# Editing a minibinder against a Ralstonia deacylase

The target is the NAD-dependent protein deacylase of Ralstonia nicotianae.

Target sequence: MPTAVSDAAAPAQARAWIEAAERVMVLTGAGVSAESGVPTFRDALTGLWARFNPEDLATEAAYREHPRMVWDWYQERRARVSQVQPNPAHLAIAALATRKTVALVTQNVDGLHQRAGSVGVIELHGNLFANKWLDGCGKCDVATAEPGRPPRCAACGAMLRPGVVWFGERLPVVANYRAEEAANTCDVCLVVGTSGMVYPAAGLPGLAKDHGARVIVVNPEPSVLDETADLVIHQPAGVCLPAMLA

Starting binder sequence: MLTFEERIREVFERIAERSGEEDRYLLVGFGEQDPPVLLSFLKARGTEEDVEEVRRVFEEDARR

Computed backbone of the complex, before any changes:
Amino acid sequence: MPTAVSDAAAPAQARAWIEAAERVMVLTGAGVSAESGVPTFRDALTGLWARFNPEDLATEAAYREHPRMVWDWYQERRARVSQVQPNPAHLAIAALATRKTVALVTQNVDGLHQRAGSVGVIELHGNLFANKWLDGCGKCDVATAEPGRPPRCAACGAMLRPGVVWFGERLPVVANYRAEEAANTCDVCLVVGTSGMVYPAAGLPGLAKDHGARVIVVNPEPSVLDETADLVIHQPAGVCLPAMLA
Amino acid sequence: MLTFEERIREVFERIAERSGEEDRYLLVGFGEQDPPVLLSFLKARGTEEDVEEVRRVFEEDARR
């Protein structure tokens, strides 16, 4: 059985395993959104590296020191991401969930899975389009924020911040728990568009395999996850997922 | 043969290994979707040699 090499029979085999499964975990990374025009990890990191002396745009400390600059940067990012659409891979994953028990775990913050119709998405790194209070008092509704750069609570002065996970912050506790539970209980772990760069998301396929799941990796390029996979498909997700998951 | 992403990951994993288990969890909060966070980690925890190694990976990748 191939474990690290794509071949013509691999999508049919993946489909057969998925159809036989009672619980499917789908783990996605930036590669699933690449066909929508959201920069891949490599492209985004290269652009930041080339154009910025590495600026601290993703820590609480940076936000407290330069709140307007950081807020504006995230607003510009939100505007760019709003201009793209879910692609056939996002749609295929959403459609699968209408007929199989699917736990969708994503490293992505772009919201494209939700825009494609997926519900209950487990967002390991938060959501770019969510806001939360920097200094949560527990009593103020984010809807009461005064407009601003960033918006602030009129009552307590707290700043809104982007709902993404920054450096030094813990992963959302519920999301992390649900992701591990999905890995522990799935029959199939379908990994789409991640290179295995970031832990613990990178460790979830191995956890699933240790608990008896079949691991399928769909990524256009070889990755370290190929060694964990029971089946590897080196094709763009938008090309292969629609037929594979239909 | 290591991909661009795998080479970058190796640098960050070495930094996390030196920094202890807590930094491994911090790195977990950083991902393919949020590159500025990853660069913040490199700045906060990397040595000059780590930064230079990442620079070399970018320079070699630029030949594409």

Every structure and effect on binding here is a computed best guess, not a measurement.

## 1. Glu6→Gln

Q: What's the binding verdict on Glu6→Gln, with the starting binder as the reference?

A: Indifferent: no real change is predicted. The edit removes a negative charge from binder helix 1. Neither version can be placed reliably on the target, so there are no contacts to compare. The reference stays.

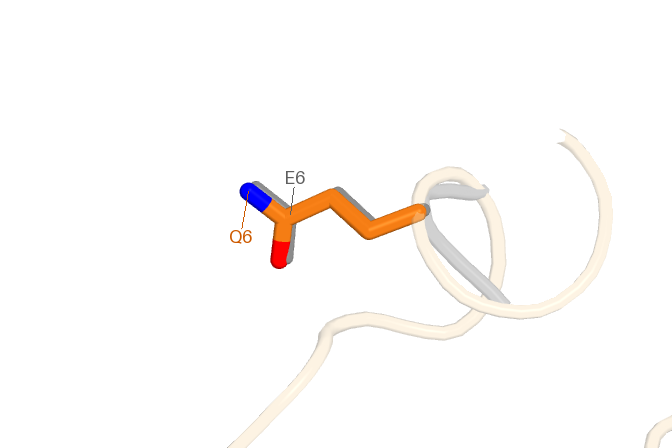
Glu6→Gln, with the old binder overlaid on the new pose, the old side chain gray and the new one orange; target residues, blue in close-ups, are too distant to draw. Throughout, dashed lines are the polar contacts of just the one model drawn; the text follows the consensus of the predictions, so the two can differ.

## 2. Arg64→Tyr

Q: If we swap in Arg64→Tyr, does the binder hold the target any differently?

A: Not really; predicted binding is about the same. The binder's last residue, in a loop, trades a positive charge for an aromatic ring. Its placement remains uncertain, and the edit is dropped.

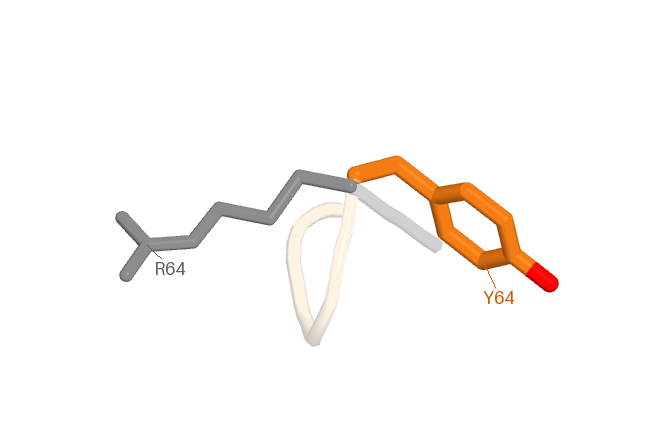
Arg64→Tyr, with the old binder overlaid on the new pose and no target residue near enough to draw.

## 3. Asp34→Asn

Q: Does Asp34→Asn help or hurt?

A: It helps, by prediction. The binder now has a credible pose, in which Asn34, in the loop between helices 2 and 3, rests against target Tyr74 and hydrogen-bonds to it. A neutral amide costs less to bury than a carboxylate and can also donate hydrogen bonds, which may explain the gain. This mutant becomes the reference.

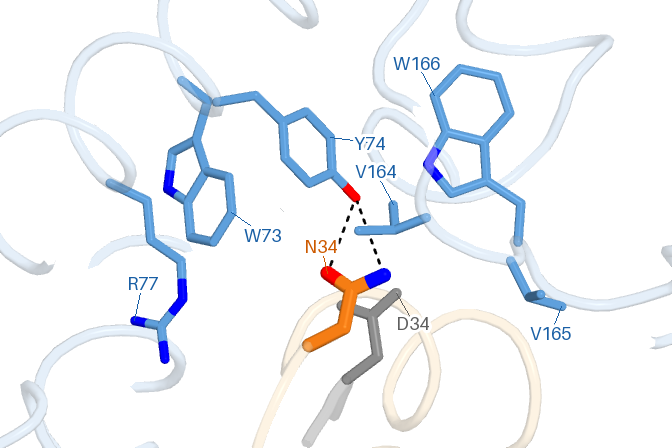
Asp34→Asn, with target residues including Tyr74, Arg77 and Val164.

## 4. Arg24→Phe/Phe30→Tyr/Glu32→Phe

Q: How does Arg24→Phe/Phe30→Tyr/Glu32→Phe fare compared with the reference?

A: It is predicted to fare better. All three edits lie in binder helix 2. Arg24 grazes target Met197, whereas Phe24 grazes target Phe167. Tyr30 keeps its predecessor's contacts with target His125 and Val165, adding Leu171 and a hydrogen bond to the Val165 backbone. Glu32 lies against target Ala30 and Phe41, while Phe32 meets Phe41 and Val198, nonpolar neighbors that plausibly suit a ring better than a charge.

Elsewhere, binder Phe4 and Ile8 gain contact with target Leu45, and binder Leu26 with target Pro200. Binder Glu5 loses its salt bridge to target Arg42, and binder Gln33 loses contact with target Asn108 and a hydrogen bond to the Val109 backbone. This mutant alone cannot assign credit, and all three edits carry forward.

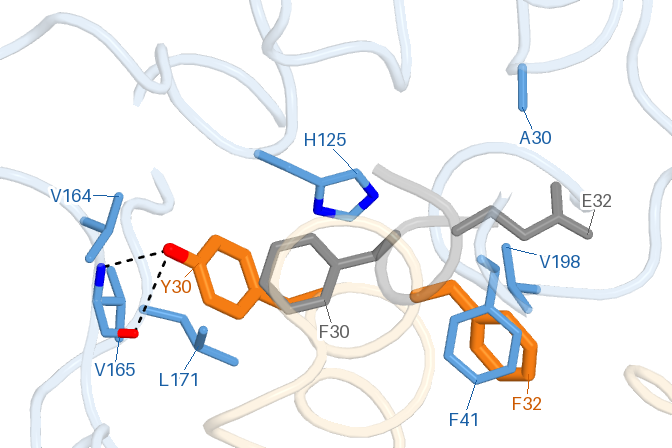
Phe30→Tyr/Glu32→Phe, with target residues including Phe41, His125, Val165, Leu171 and Val198.

## 5. Leu26→Ser

Q: What's the verdict on Leu26→Ser?

A: Unfavorable: weaker binding is expected. In helix 2, binder Leu26 nestles against target Leu171, Tyr199 and Pro200, whereas the mutant has no dependable pose. Serine is probably too small and polar to cover this hydrophobic patch. Leu26 stays.

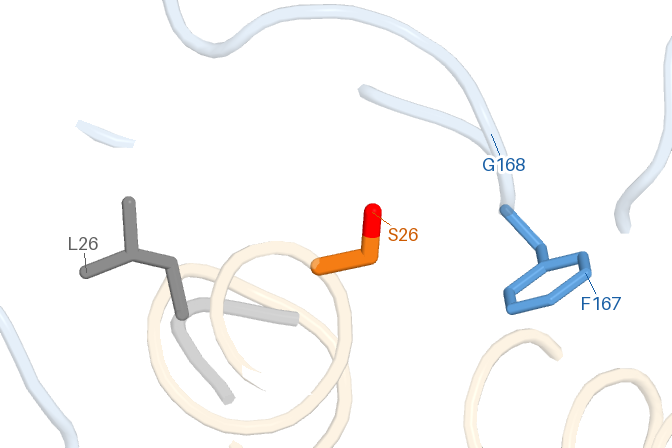
Leu26→Ser, with the old binder overlaid on the new pose, beside target Phe167 and Gly168.

## 6. Tyr30→Phe

Q: With Tyr30→Phe swapped in, does the binder's hold change?

A: Yes, it is predicted to hold on better. Restoring phenylalanine in helix 2 gives up the hydrogen bond to target Val165, but the ring still touches His125, Val165 and Leu171 and now reaches Pro172. Binder Glu6 gains contact with target Met197, and the backbone of binder Gly29 hydrogen-bonds to target His125. Binder Leu26 loses target Pro200, and binder Ser40 loses a hydrogen bond to target Asp56.

The hydroxyl's bond may not repay the cost of burying it, which suggests that mutant 4 improved despite its tyrosine. This mutant is the new reference.

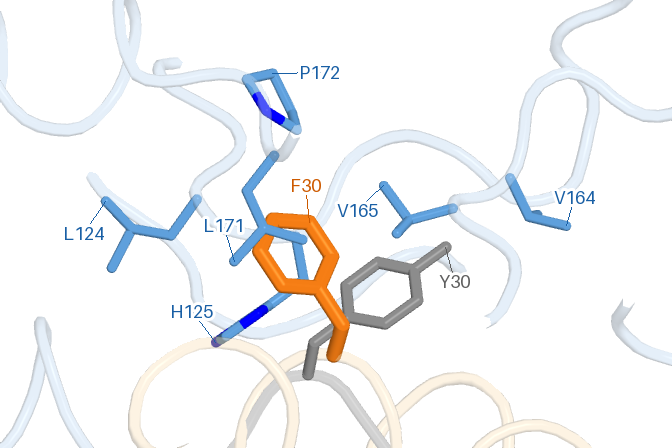
Tyr30→Phe, with target residues including His125, Val165, Leu171 and Pro172.

## 7. Val51→Trp

Q: Does Val51→Trp help or hurt?

A: It hurts predicted binding badly. Binder Val51, in helix 4, only brushes target Trp49, and with tryptophan the binder cannot be placed with confidence. The bulky ring may crowd the target or the binder's own helices; a light contact need not mean spare room. Val51 stays.

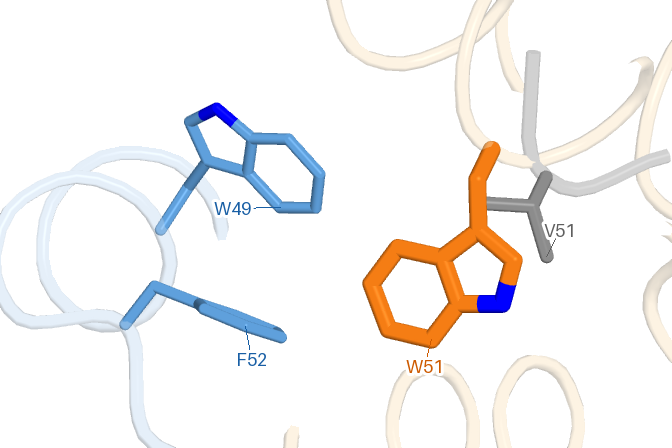
Val51→Trp, with target Trp49 and Phe52.

## 8. Val54→Leu

Q: How does Val54→Leu compare with the reference?

A: It fares better in the prediction. Both side chains lean on target Trp49 from helix 4. Meanwhile binder Phe4 loses contact with target Leu45, and binder Asn34 with target Val164. These contacts do not explain the gain, though leucine's longer reach and greater preference for helices could contribute. Leu54 joins the reference.

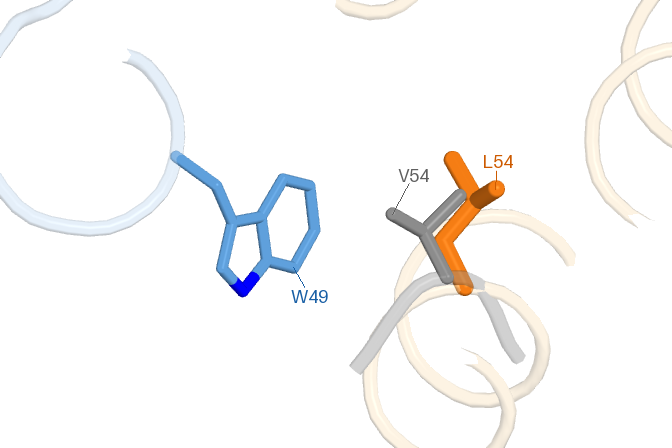
Val54→Leu, with target Trp49.

## 9. Ser40→Val

Q: What's the binding verdict on Ser40→Val?

A: Unfavorable: much weaker binding is predicted. Binder Ser40 sits in helix 3 against target Phe167, and with valine the pose becomes uncertain. The branched side chain might fit poorly, or the serine hydroxyl might matter. The edit is discarded.

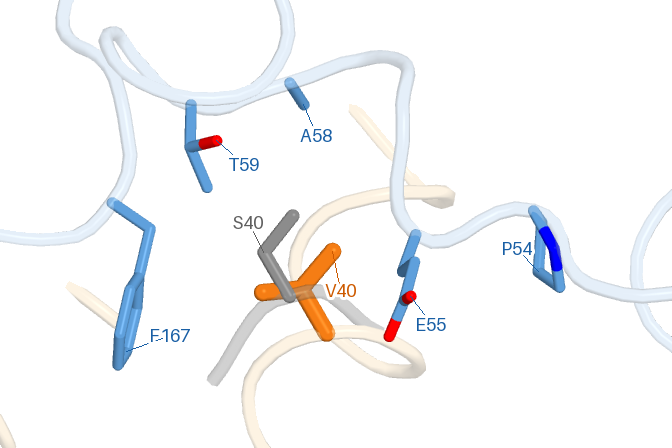
Ser40→Val, with target residues including Glu55, Ala58, Thr59 and Phe167.

## 10. Phe32→Glu

Q: If we swap in Phe32→Glu, does the binder grip any differently?

A: Yes, it loses much of its predicted hold. From helix 2, binder Phe32 contacts target Phe41, Met197 and Val198; returning to glutamate leaves no convincing pose. This isolates one edit from mutant 4 and indicates that the reference depends on it, probably because these nonpolar neighbors cannot compensate a buried charge. Phe32 stays.

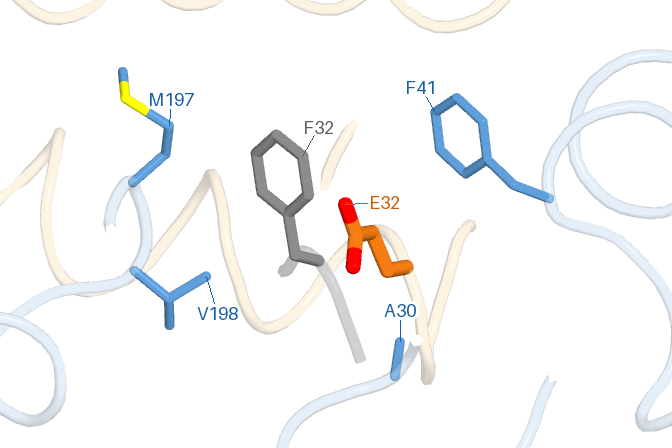
Phe32→Glu, with target Ala30, Phe41, Met197 and Val198.

## 11. Ser40→Ala

Q: Does Ser40→Ala help or hurt?

A: It is predicted to hurt greatly. Binder Ser40 touches target Phe167, while the alanine mutant lacks a reliable placement. Alanine is small and favors helices, so bulk or branching cannot explain both this result and valine's. Both edits remove the hydroxyl, making that the likelier cause, although Ser40 shows no hydrogen bond to the target in the reference. Serine is retained.

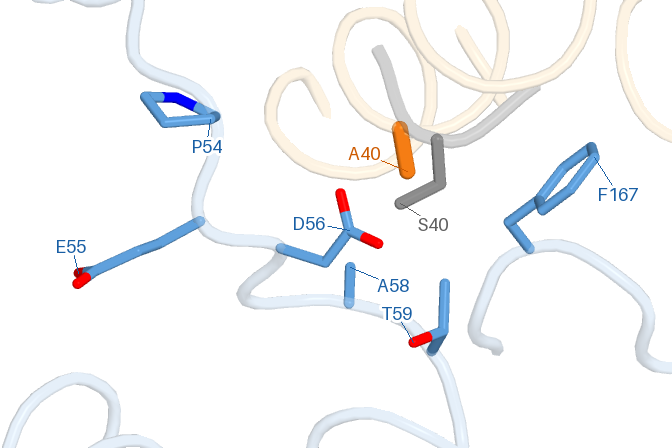
Ser40→Ala, with target residues including Glu55, Asp56, Thr59 and Phe167.

## 12. Glu5→Leu

Q: How does Glu5→Leu fare beside the reference?

A: Its computed binding is far worse. Binder Glu5, in helix 1, lies against target Phe41 and Met197. Leucine might seem a match for them, yet no trustworthy pose emerges. Those contacts leave the loss unexplained; perhaps glutamate's charge complements nearby target Arg42 even without a salt bridge. Glu5 stays.

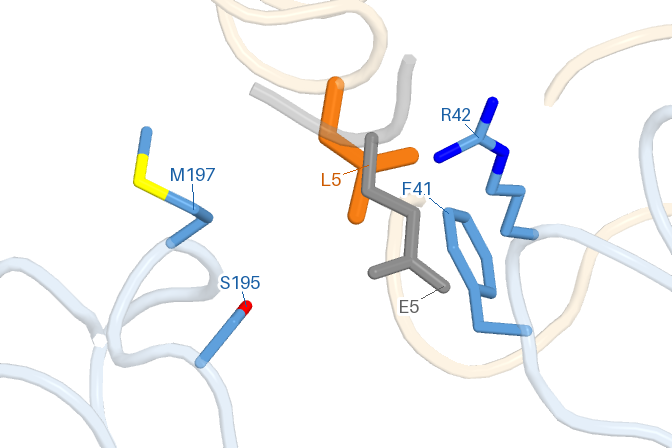
Glu5→Leu, with target Phe41, Arg42, Ser195 and Met197.

## 13. Phe41→Tyr

Q: What's the verdict on Phe41→Tyr in the binder?

A: Unfavorable: binding is expected to be much weaker. The binder's Phe41, in helix 3, meets target Phe167, and adding a hydroxyl leaves the pose in doubt. As at binder position 30, a polar tip may be costly in a nonpolar contact. The reference is unchanged.

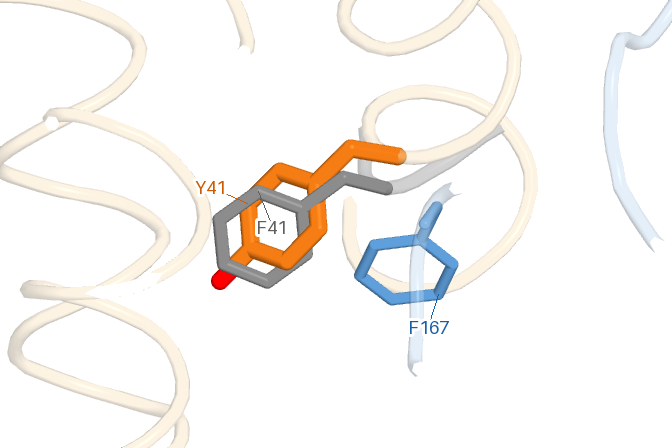
Binder Phe41→Tyr, with target Phe167.

## 14. Leu26→Ala/Phe30→Leu/Pro35→Ala

Q: Does swapping in Leu26→Ala/Phe30→Leu/Pro35→Ala change the binder's hold?

A: Yes, its modelled hold weakens sharply. In helix 2 of the reference, Leu26 touches target Tyr199, and Phe30 meets target His125, Val165, Leu171 and Pro172. In helix 3, binder Pro35 rests on target Phe41 and Leu45. The mutant has no well-supported pose. Each edit trims nonpolar surface, and losing proline may also loosen the start of helix 3, but no single edit can be blamed. None is kept.

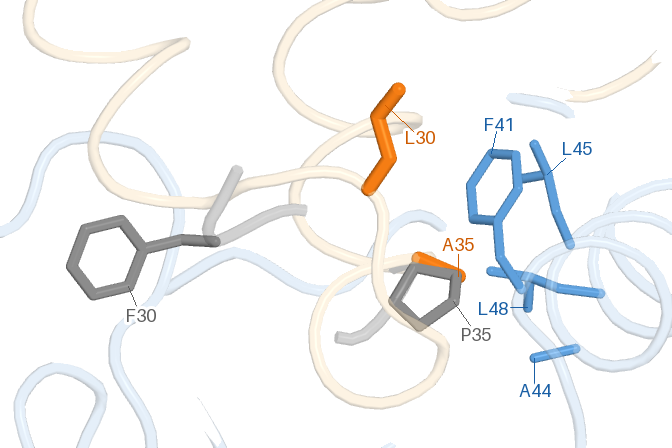
Phe30→Leu/Pro35→Ala, with the old binder overlaid on the new pose, beside target Phe41, Ala44, Leu45 and Leu48.

## 15. Pro36→Ile

Q: Does Pro36→Ile help or hurt?

A: It hurts severely, according to the prediction. Binder Pro36, early in helix 3, fits against target Leu48, Leu57 and Trp73. Isoleucine is also nonpolar, yet the binder's placement becomes unreliable, suggesting that proline's compact shape or backbone restraint matters. Pro36 stays.

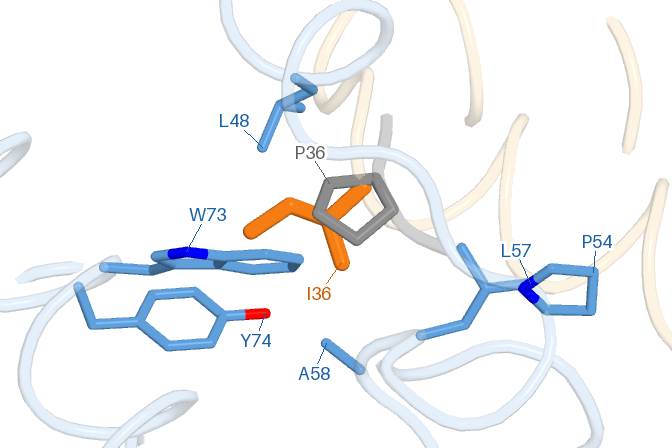
Pro36→Ile, with target residues including Leu48, Leu57 and Trp73.

## What the predictions favor

The best design is mutant 8, which differs from the start by Arg24→Phe/Glu32→Phe/Asp34→Asn/Val54→Leu. It is predicted to bind far better than the starting binder, with moderate confidence in its interface.

Final sequence: MLTFEERIREVFERIAERSGEEDFYLLVGFGFQNPPVLLSFLKARGTEEDVEELRRVFEEDARR

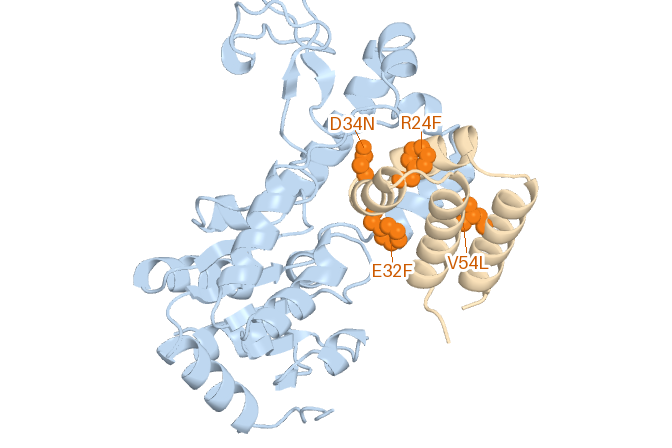
The final complex, with the target pale blue, the binder pale orange and side chains that differ from the start as orange spheres.

The predictions favor a largely nonpolar binder face. Helix 2 supplies Phe30 for the target's His125, Val165, Leu171 and Pro172, Phe32 for its Phe41, Met197 and Val198, and Leu26 for its Tyr199. Helix 3 sets compact Pro36 against target Leu48, Leu57 and Trp73, and binder Phe41 against target Phe167. Binder Phe24 also touches Phe167, though its contribution is never isolated. In helix 4, leucine at 54 is preferred to valine against target Trp49.

A few polar binder residues are favored too: neutral Asn34, which hydrogen-bonds to target Tyr74 and Arg77, along with Ser40 and Glu5, whose roles are less clear.

The predictions advise against a negative charge at binder positions 32 or 34, tyrosine at 30 or 41, serine at 26, isoleucine at 36 and tryptophan at 51. They also disfavor the nonpolar replacements tried at 5 and 40, even though both positions touch nonpolar target residues.